# A nanobody against a Devosia DUF6968 domain-containing protein

The target, a DUF6968 domain-containing protein from Devosia: MMIAGVRKMTVMTDAGERTVEIRMYLPEPAGPAWDCRYEIDWPEGTISSFAGGNDAIAALHAAIEKIGMELYMSRYHHERRMWWLKPWEGYGFPLPKGARDLLIGHDQRFYGLDADSEGGPD

The starting nanobody, numbered sequentially along the chain: EVQLLESGGGLVQAGDSLRLSCAASGRTSSVKTMGWFRQAPGKEREFVAAINLKFDFLYYADSVKGRFTISRDNAKNTVYLQMNSLKPEDTAIYYCAAGTSPYPNLSILAEEYDYWGQGTQVTVSS

All structures and binding outcomes here are computed predictions, not measurements.

## CDR2 and CDR3 against the target

Trial 1 makes two substitutions in the binder, Y59F and N105D. Y59 lies against target I47 and E70 and hydrogen-bonds to E70, while N105 touches target W42 and S74. The variant is a far weaker predicted hit than the parent sequence, with no reliable pose. Losing the tyrosine hydroxyl may matter, but so may the new charge.

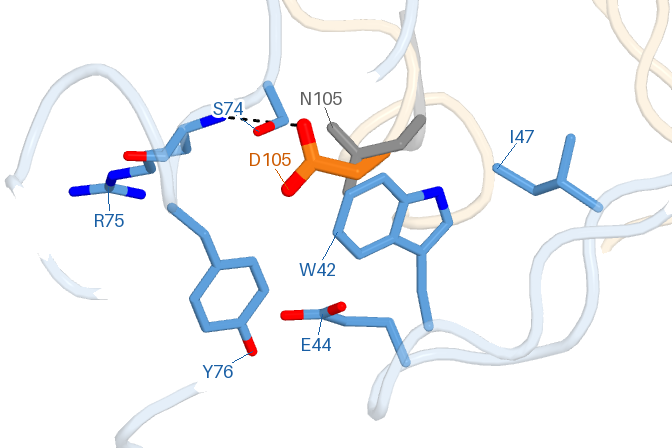
N105D near target W42, E44 and S74, with the old side chain gray, the new one orange and target residues blue. Dashes in these pictures mark polar contacts in a single prediction; a bond that most other predictions lack is treated as absent in the text.

Trial 2 pairs P102R with N105T. P102 only grazes target M73, and N105 sits against W42 and S74. Here predicted binding gets much worse, and the binder cannot be placed with confidence. Removing a proline and adding a branched threonine could each reshape CDR3.

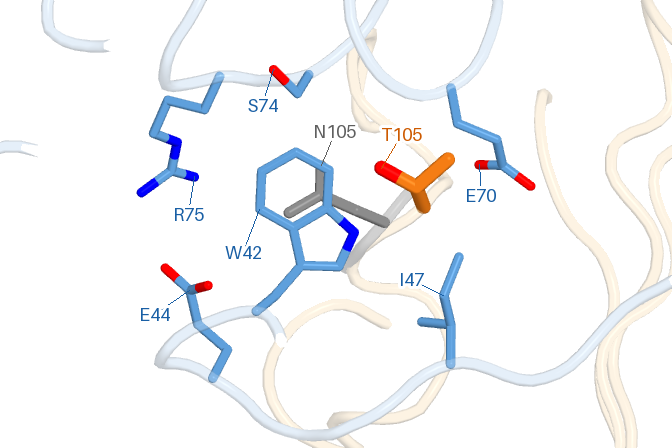
N105T overlaid on the parent's pose, near target W42 and S74.

Trial 3 combines Y103K and I108T. Y103 rests on target R75 and H78, and I108 on G45 and I47. The target is expected to be bound far worse than by the parent sequence. No dependable pose emerges, perhaps because both substitutions give up nonpolar surface and the lysine brings positive charge toward R75.

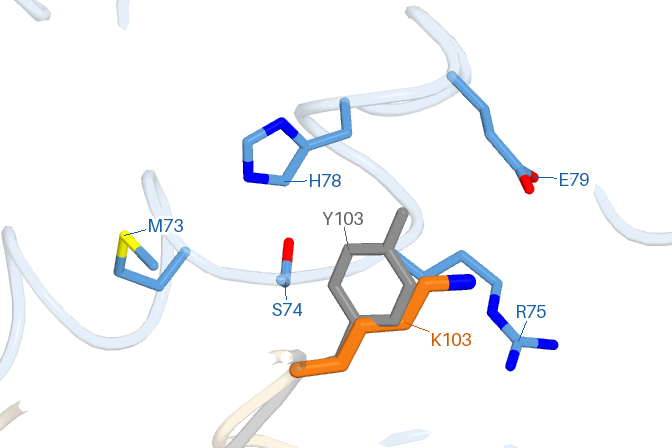
Y103K overlaid on the parent's pose, near target R75 and H78.

Trial 4 introduces N52F and L106E. N52 has no consistent target contact, and L106 leans on target E44. This binder is a far stronger predicted hit and becomes the parent sequence. E106 forms a salt bridge with target R75, binder N105 gains a hydrogen bond to E44, and F52 still makes no lasting contact. The charge pair is the likeliest explanation, although an indirect contribution from F52 cannot be excluded.

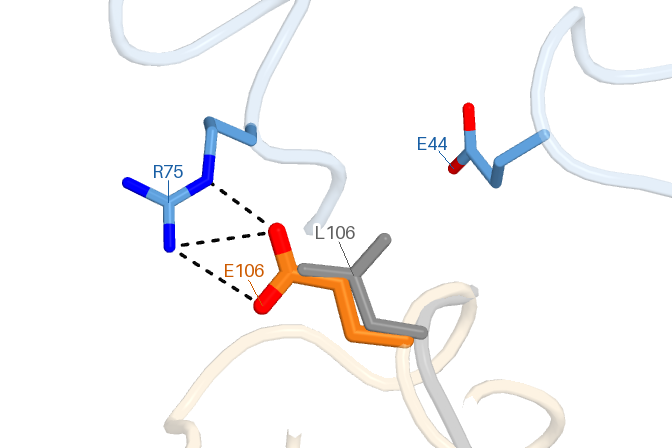
L106E with target E44 and R75.

## The helix face around target M69 and M73

Trial 5 makes F57Q and I108V. F57 covers target K66, M69 and E70, while I108 meets the strand at G45 and I47. Modelled binding falls sharply, leaving no trustworthy pose. A polar amide may cover the helix poorly, and valine may be too short for the strand.

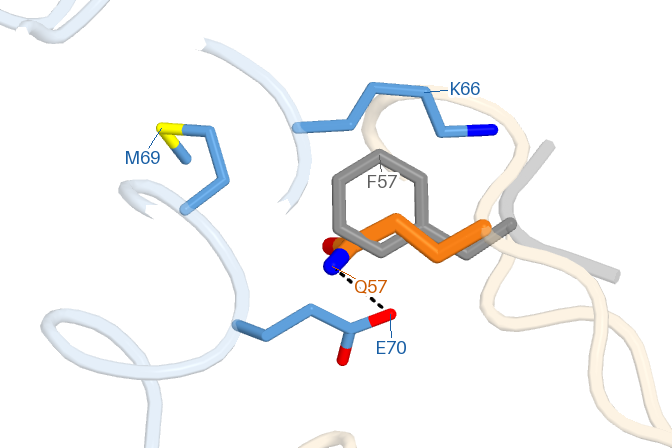
F57Q with target K66, M69 and E70.

Trial 6 tests F55Y with Y103Q. F55 sits on target M69 and M73, and Y103 on S74, R75 and H78. The target is predicted to be held much less well than by the parent sequence. Y55 keeps both methionines and also reaches target A99 and L102. Q103 hydrogen-bonds to the R75 backbone but loses H78, and binder Y60 loses its backbone pairing with target S48. The new contacts apparently do not make up for those losses.

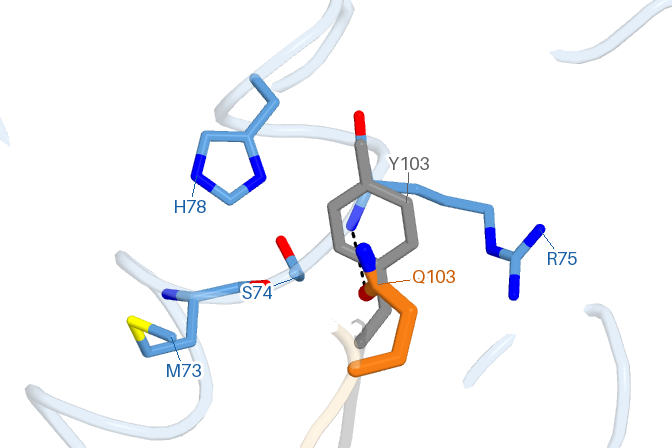
Y103Q with target S74, R75 and H78.

Trial 7 brings T33A and F57M. T33, in CDR1, has no regular contact with the target, and F57 spans target K66, M69 and E70. The result is a stronger predicted hit, and both substitutions enter the parent sequence. M57 keeps M69 and E70, A33 stays out of contact, and binder F52 now reaches target M73. Flexible methionine may let CDR2 settle against the helix, or the smaller alanine may make room for F52.

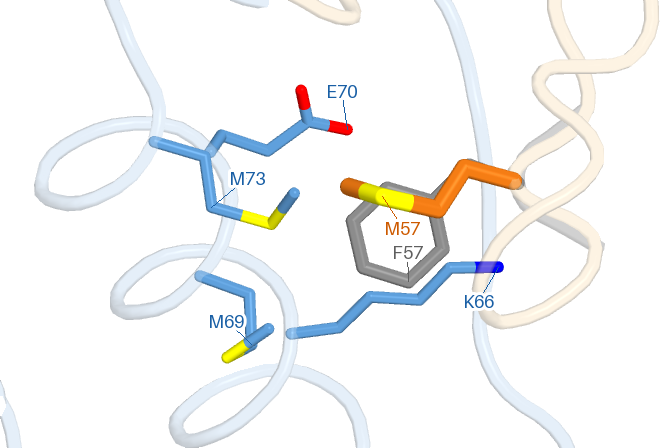
F57M with target K66, M69, E70 and M73.

Trial 8 combines M57S and P102M. M57 lies over target M69 and E70, and P102 brushes M73. With this pair, computed binding gets worse. S57 loses hold of the helix, M102 only skims R75, and binder F52 and I108 leave M73 and I47, respectively. Binder S101 and N105 gain hydrogen bonds to R75, but these seem not to replace the lost packing.

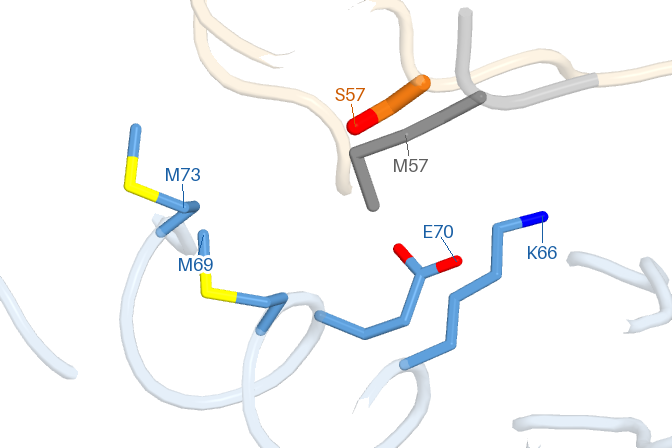
M57S with target M69, E70 and M73.

## Target W42 and the neighboring helix

Trial 9 is N105G alone, at a residue that rests against target W42. The target is expected to be bound worse than by the parent sequence. G105 loses W42 and has only marginal contact with I47 and E70. A side chain here probably helps fill the interface, and glycine may also loosen the loop.

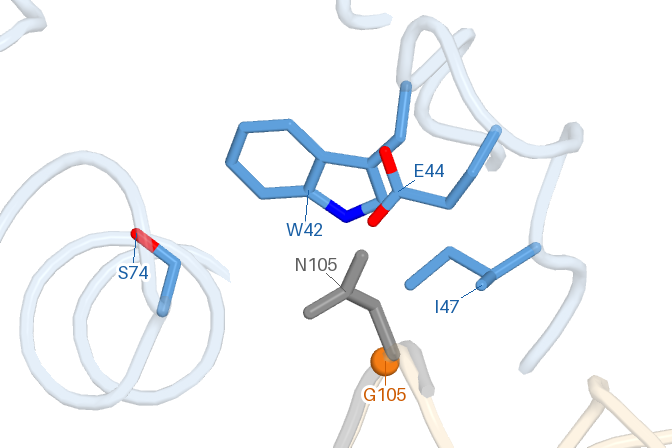
N105G with target W42, E44, I47 and S74.

Trial 10 makes F55Y and M57V. F55 contacts target M69 and M73, and M57 contacts M69 and E70. This binder is a much weaker predicted hit and has no well-defined pose. Valine is nonpolar but may lack the reach. F55Y has now appeared in two unfavorable pairs, though never alone.

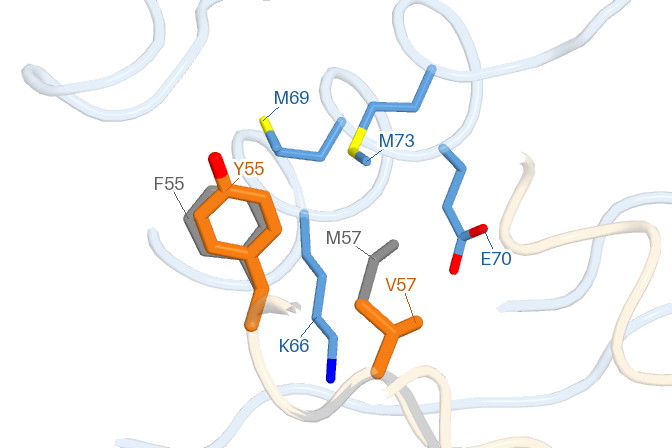
F55Y and M57V overlaid on the parent's pose, near target M69, E70 and M73.

Trial 11 changes only one residue, M57D, replacing the methionine over target M69 and E70. Predicted binding deteriorates greatly. D57 gains a salt bridge to K66 and a hydrogen bond to S49, but it abandons M69 and sits near the like-charged E70, while binder Y59 loses S49. Nonpolar cover seems to be worth more here than a charge pair with an acidic neighbor.

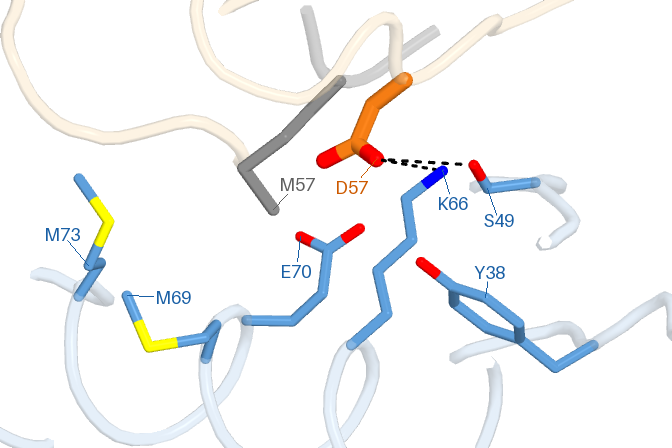
M57D with target S49, K66, M69 and E70.

Trial 12 pairs M57E with E106G. M57 lies on target M69 and E70, and E106 bridges to R75 while sitting near the like-charged E44. The target should be bound far worse than by the parent sequence, according to the prediction, and the pose is unresolved. An acid beside E70 and the removal of the R75 salt bridge are both plausible causes.

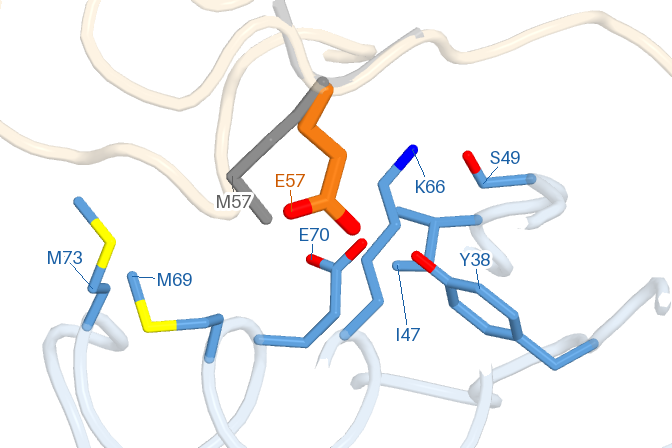
M57E overlaid on the parent's pose, near target K66, M69 and E70.

## The surface around target R75

Trial 13 tries F55T and Y103N. F55 covers target M69 and M73, and Y103 lies along S74, R75 and H78. The variant is a far weaker computed hit, without a credible pose. Small polar side chains probably cannot supply the broad surfaces of these rings, though the two effects cannot be separated.

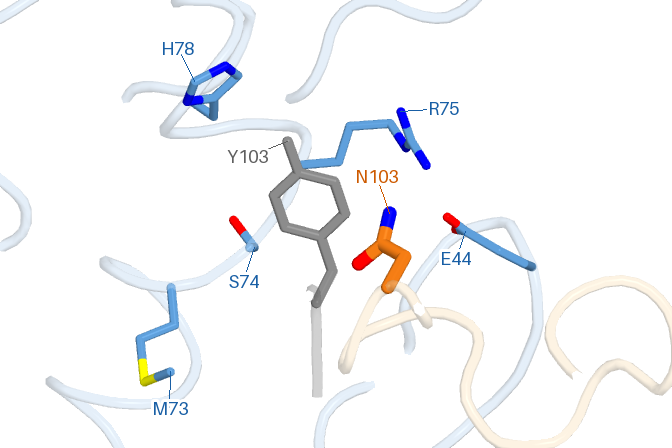
Y103N overlaid on the parent's pose, near target S74, R75 and H78.

Trial 14 is the single substitution N105E, where the asparagine touches target W42. Predicted binding gets better, and E105 joins the parent sequence. It keeps W42, adds S74 and hydrogen-bonds to the R75 backbone, while binder K54 comes onto target M73. The longer side chain probably spans this pocket better. Aspartate in trial 1 was shorter and came with Y59F, so that result did not rule out an acid here.

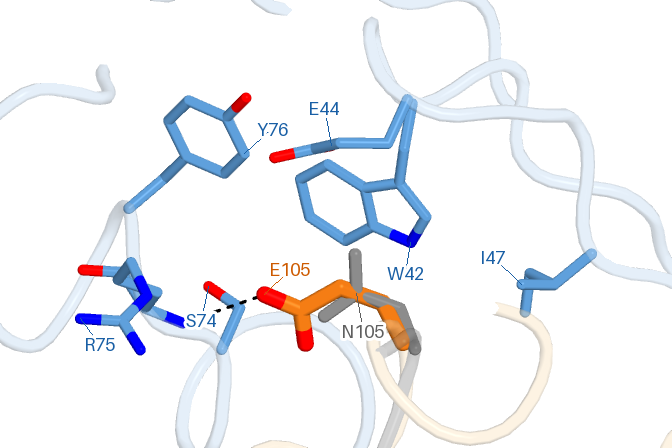
N105E with target W42, S74 and R75.

Trial 15 combines P102L and E106W. P102 is in faint contact with target M73, and E106 pairs with R75. The target is modelled as bound far more poorly than by the parent sequence, with no convincing pose. Tryptophan cannot preserve the salt bridge, and losing the proline may also relax CDR3.

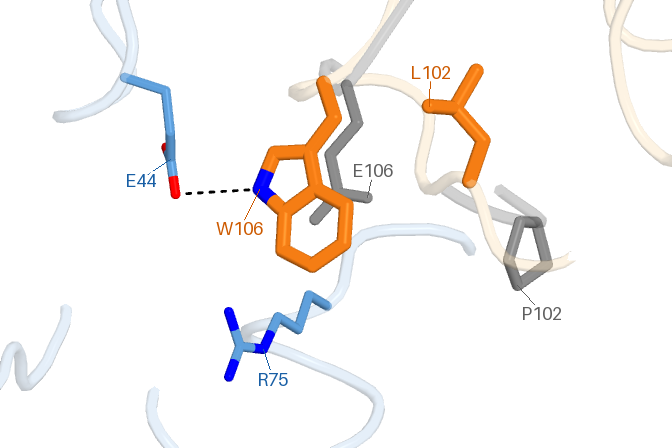
E106W and P102L, with target E44 and R75.

Trial 16 makes F52V and L109E. F52 touches target M73, and L109 rests on E44. This binder is a much weaker predicted hit, and its placement is uncertain. Valine may fall short of M73, and the new glutamate may repel E44.

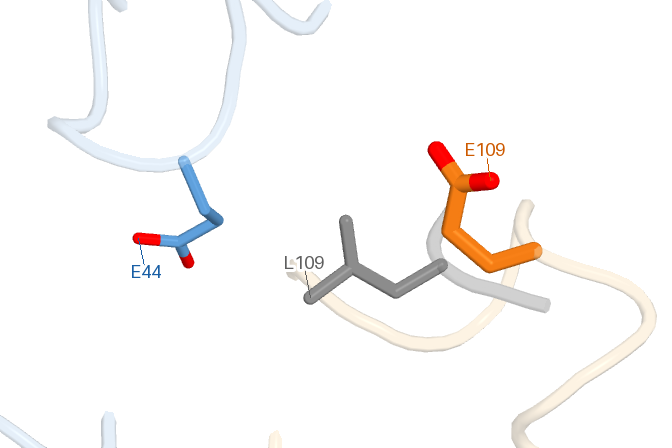
L109E with target E44.

Trial 17 introduces Y103G and I108G. Y103 lies along target S74, R75 and H78 and hydrogen-bonds to H78, while I108 covers G45 and I47. Expected binding gets far worse, and no reliable pose remains. Removing both side chains likely strips CDR3 of packing and leaves it more flexible.

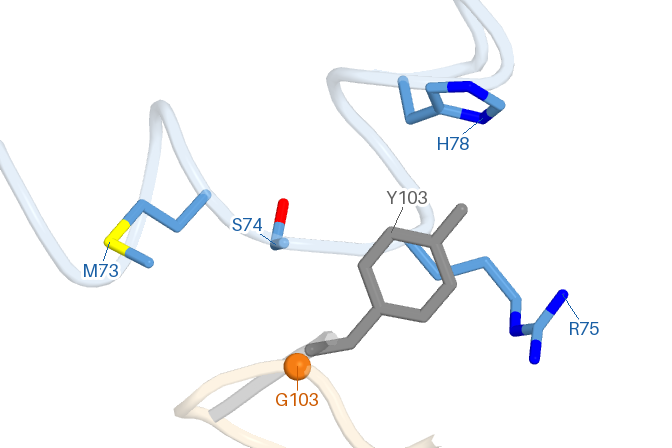
Y103G overlaid on the parent's pose, near target S74, R75 and H78.

## The interface as a whole

The best design comes from trial 14 and carries T33A, N52F, F57M, N105E and L106E. It is predicted to bind far better than the start, with a confidently modelled interface.

Its sequence: EVQLLESGGGLVQAGDSLRLSCAASGRTSSVKAMGWFRQAPGKEREFVAAIFLKFDMLYYADSVKGRFTISRDNAKNTVYLQMNSLKPEDTAIYYCAAGTSPYPEESILAEEYDYWGQGTQVTVSS

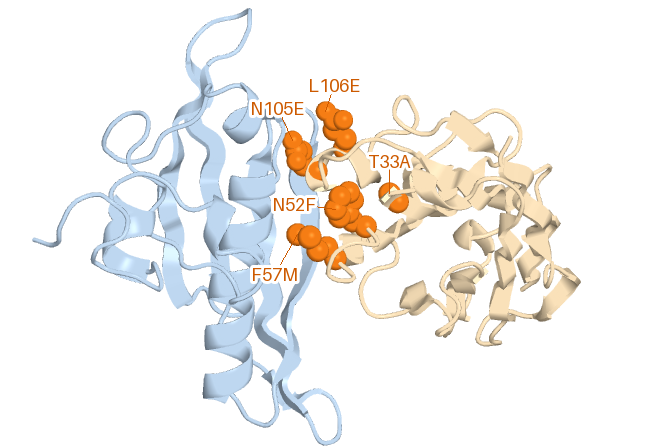
The final complex, target pale blue and binder pale orange, with side chains that differ from the start as orange spheres.

The predictions favor nonpolar cover over target M69 and M73, supplied by binder F52, F55, M57 and P104. Position 57 appears to need a long, nonpolar side chain. Along the target's strands, the favored designs keep backbone hydrogen bonds from binder L58 to S49 and from Y60 to S48, and a salt bridge from binder K65 to E39. Binder Y59 also hydrogen-bonds to the helix at E70.

In CDR3, the predictions favor glutamate at 105 to reach target W42 and the R75 backbone, and glutamate at 106 to pair with the R75 side chain. They also keep binder Y103 against H78, I108 against G45 and I47, and L109 against E44.

They disfavor aspartate at 57 and glycine at 105, each tested alone. Paired substitutions give less certain warnings against replacing F55, Y59, P102 or Y103, shrinking F52 or I108, and putting an acid at 109.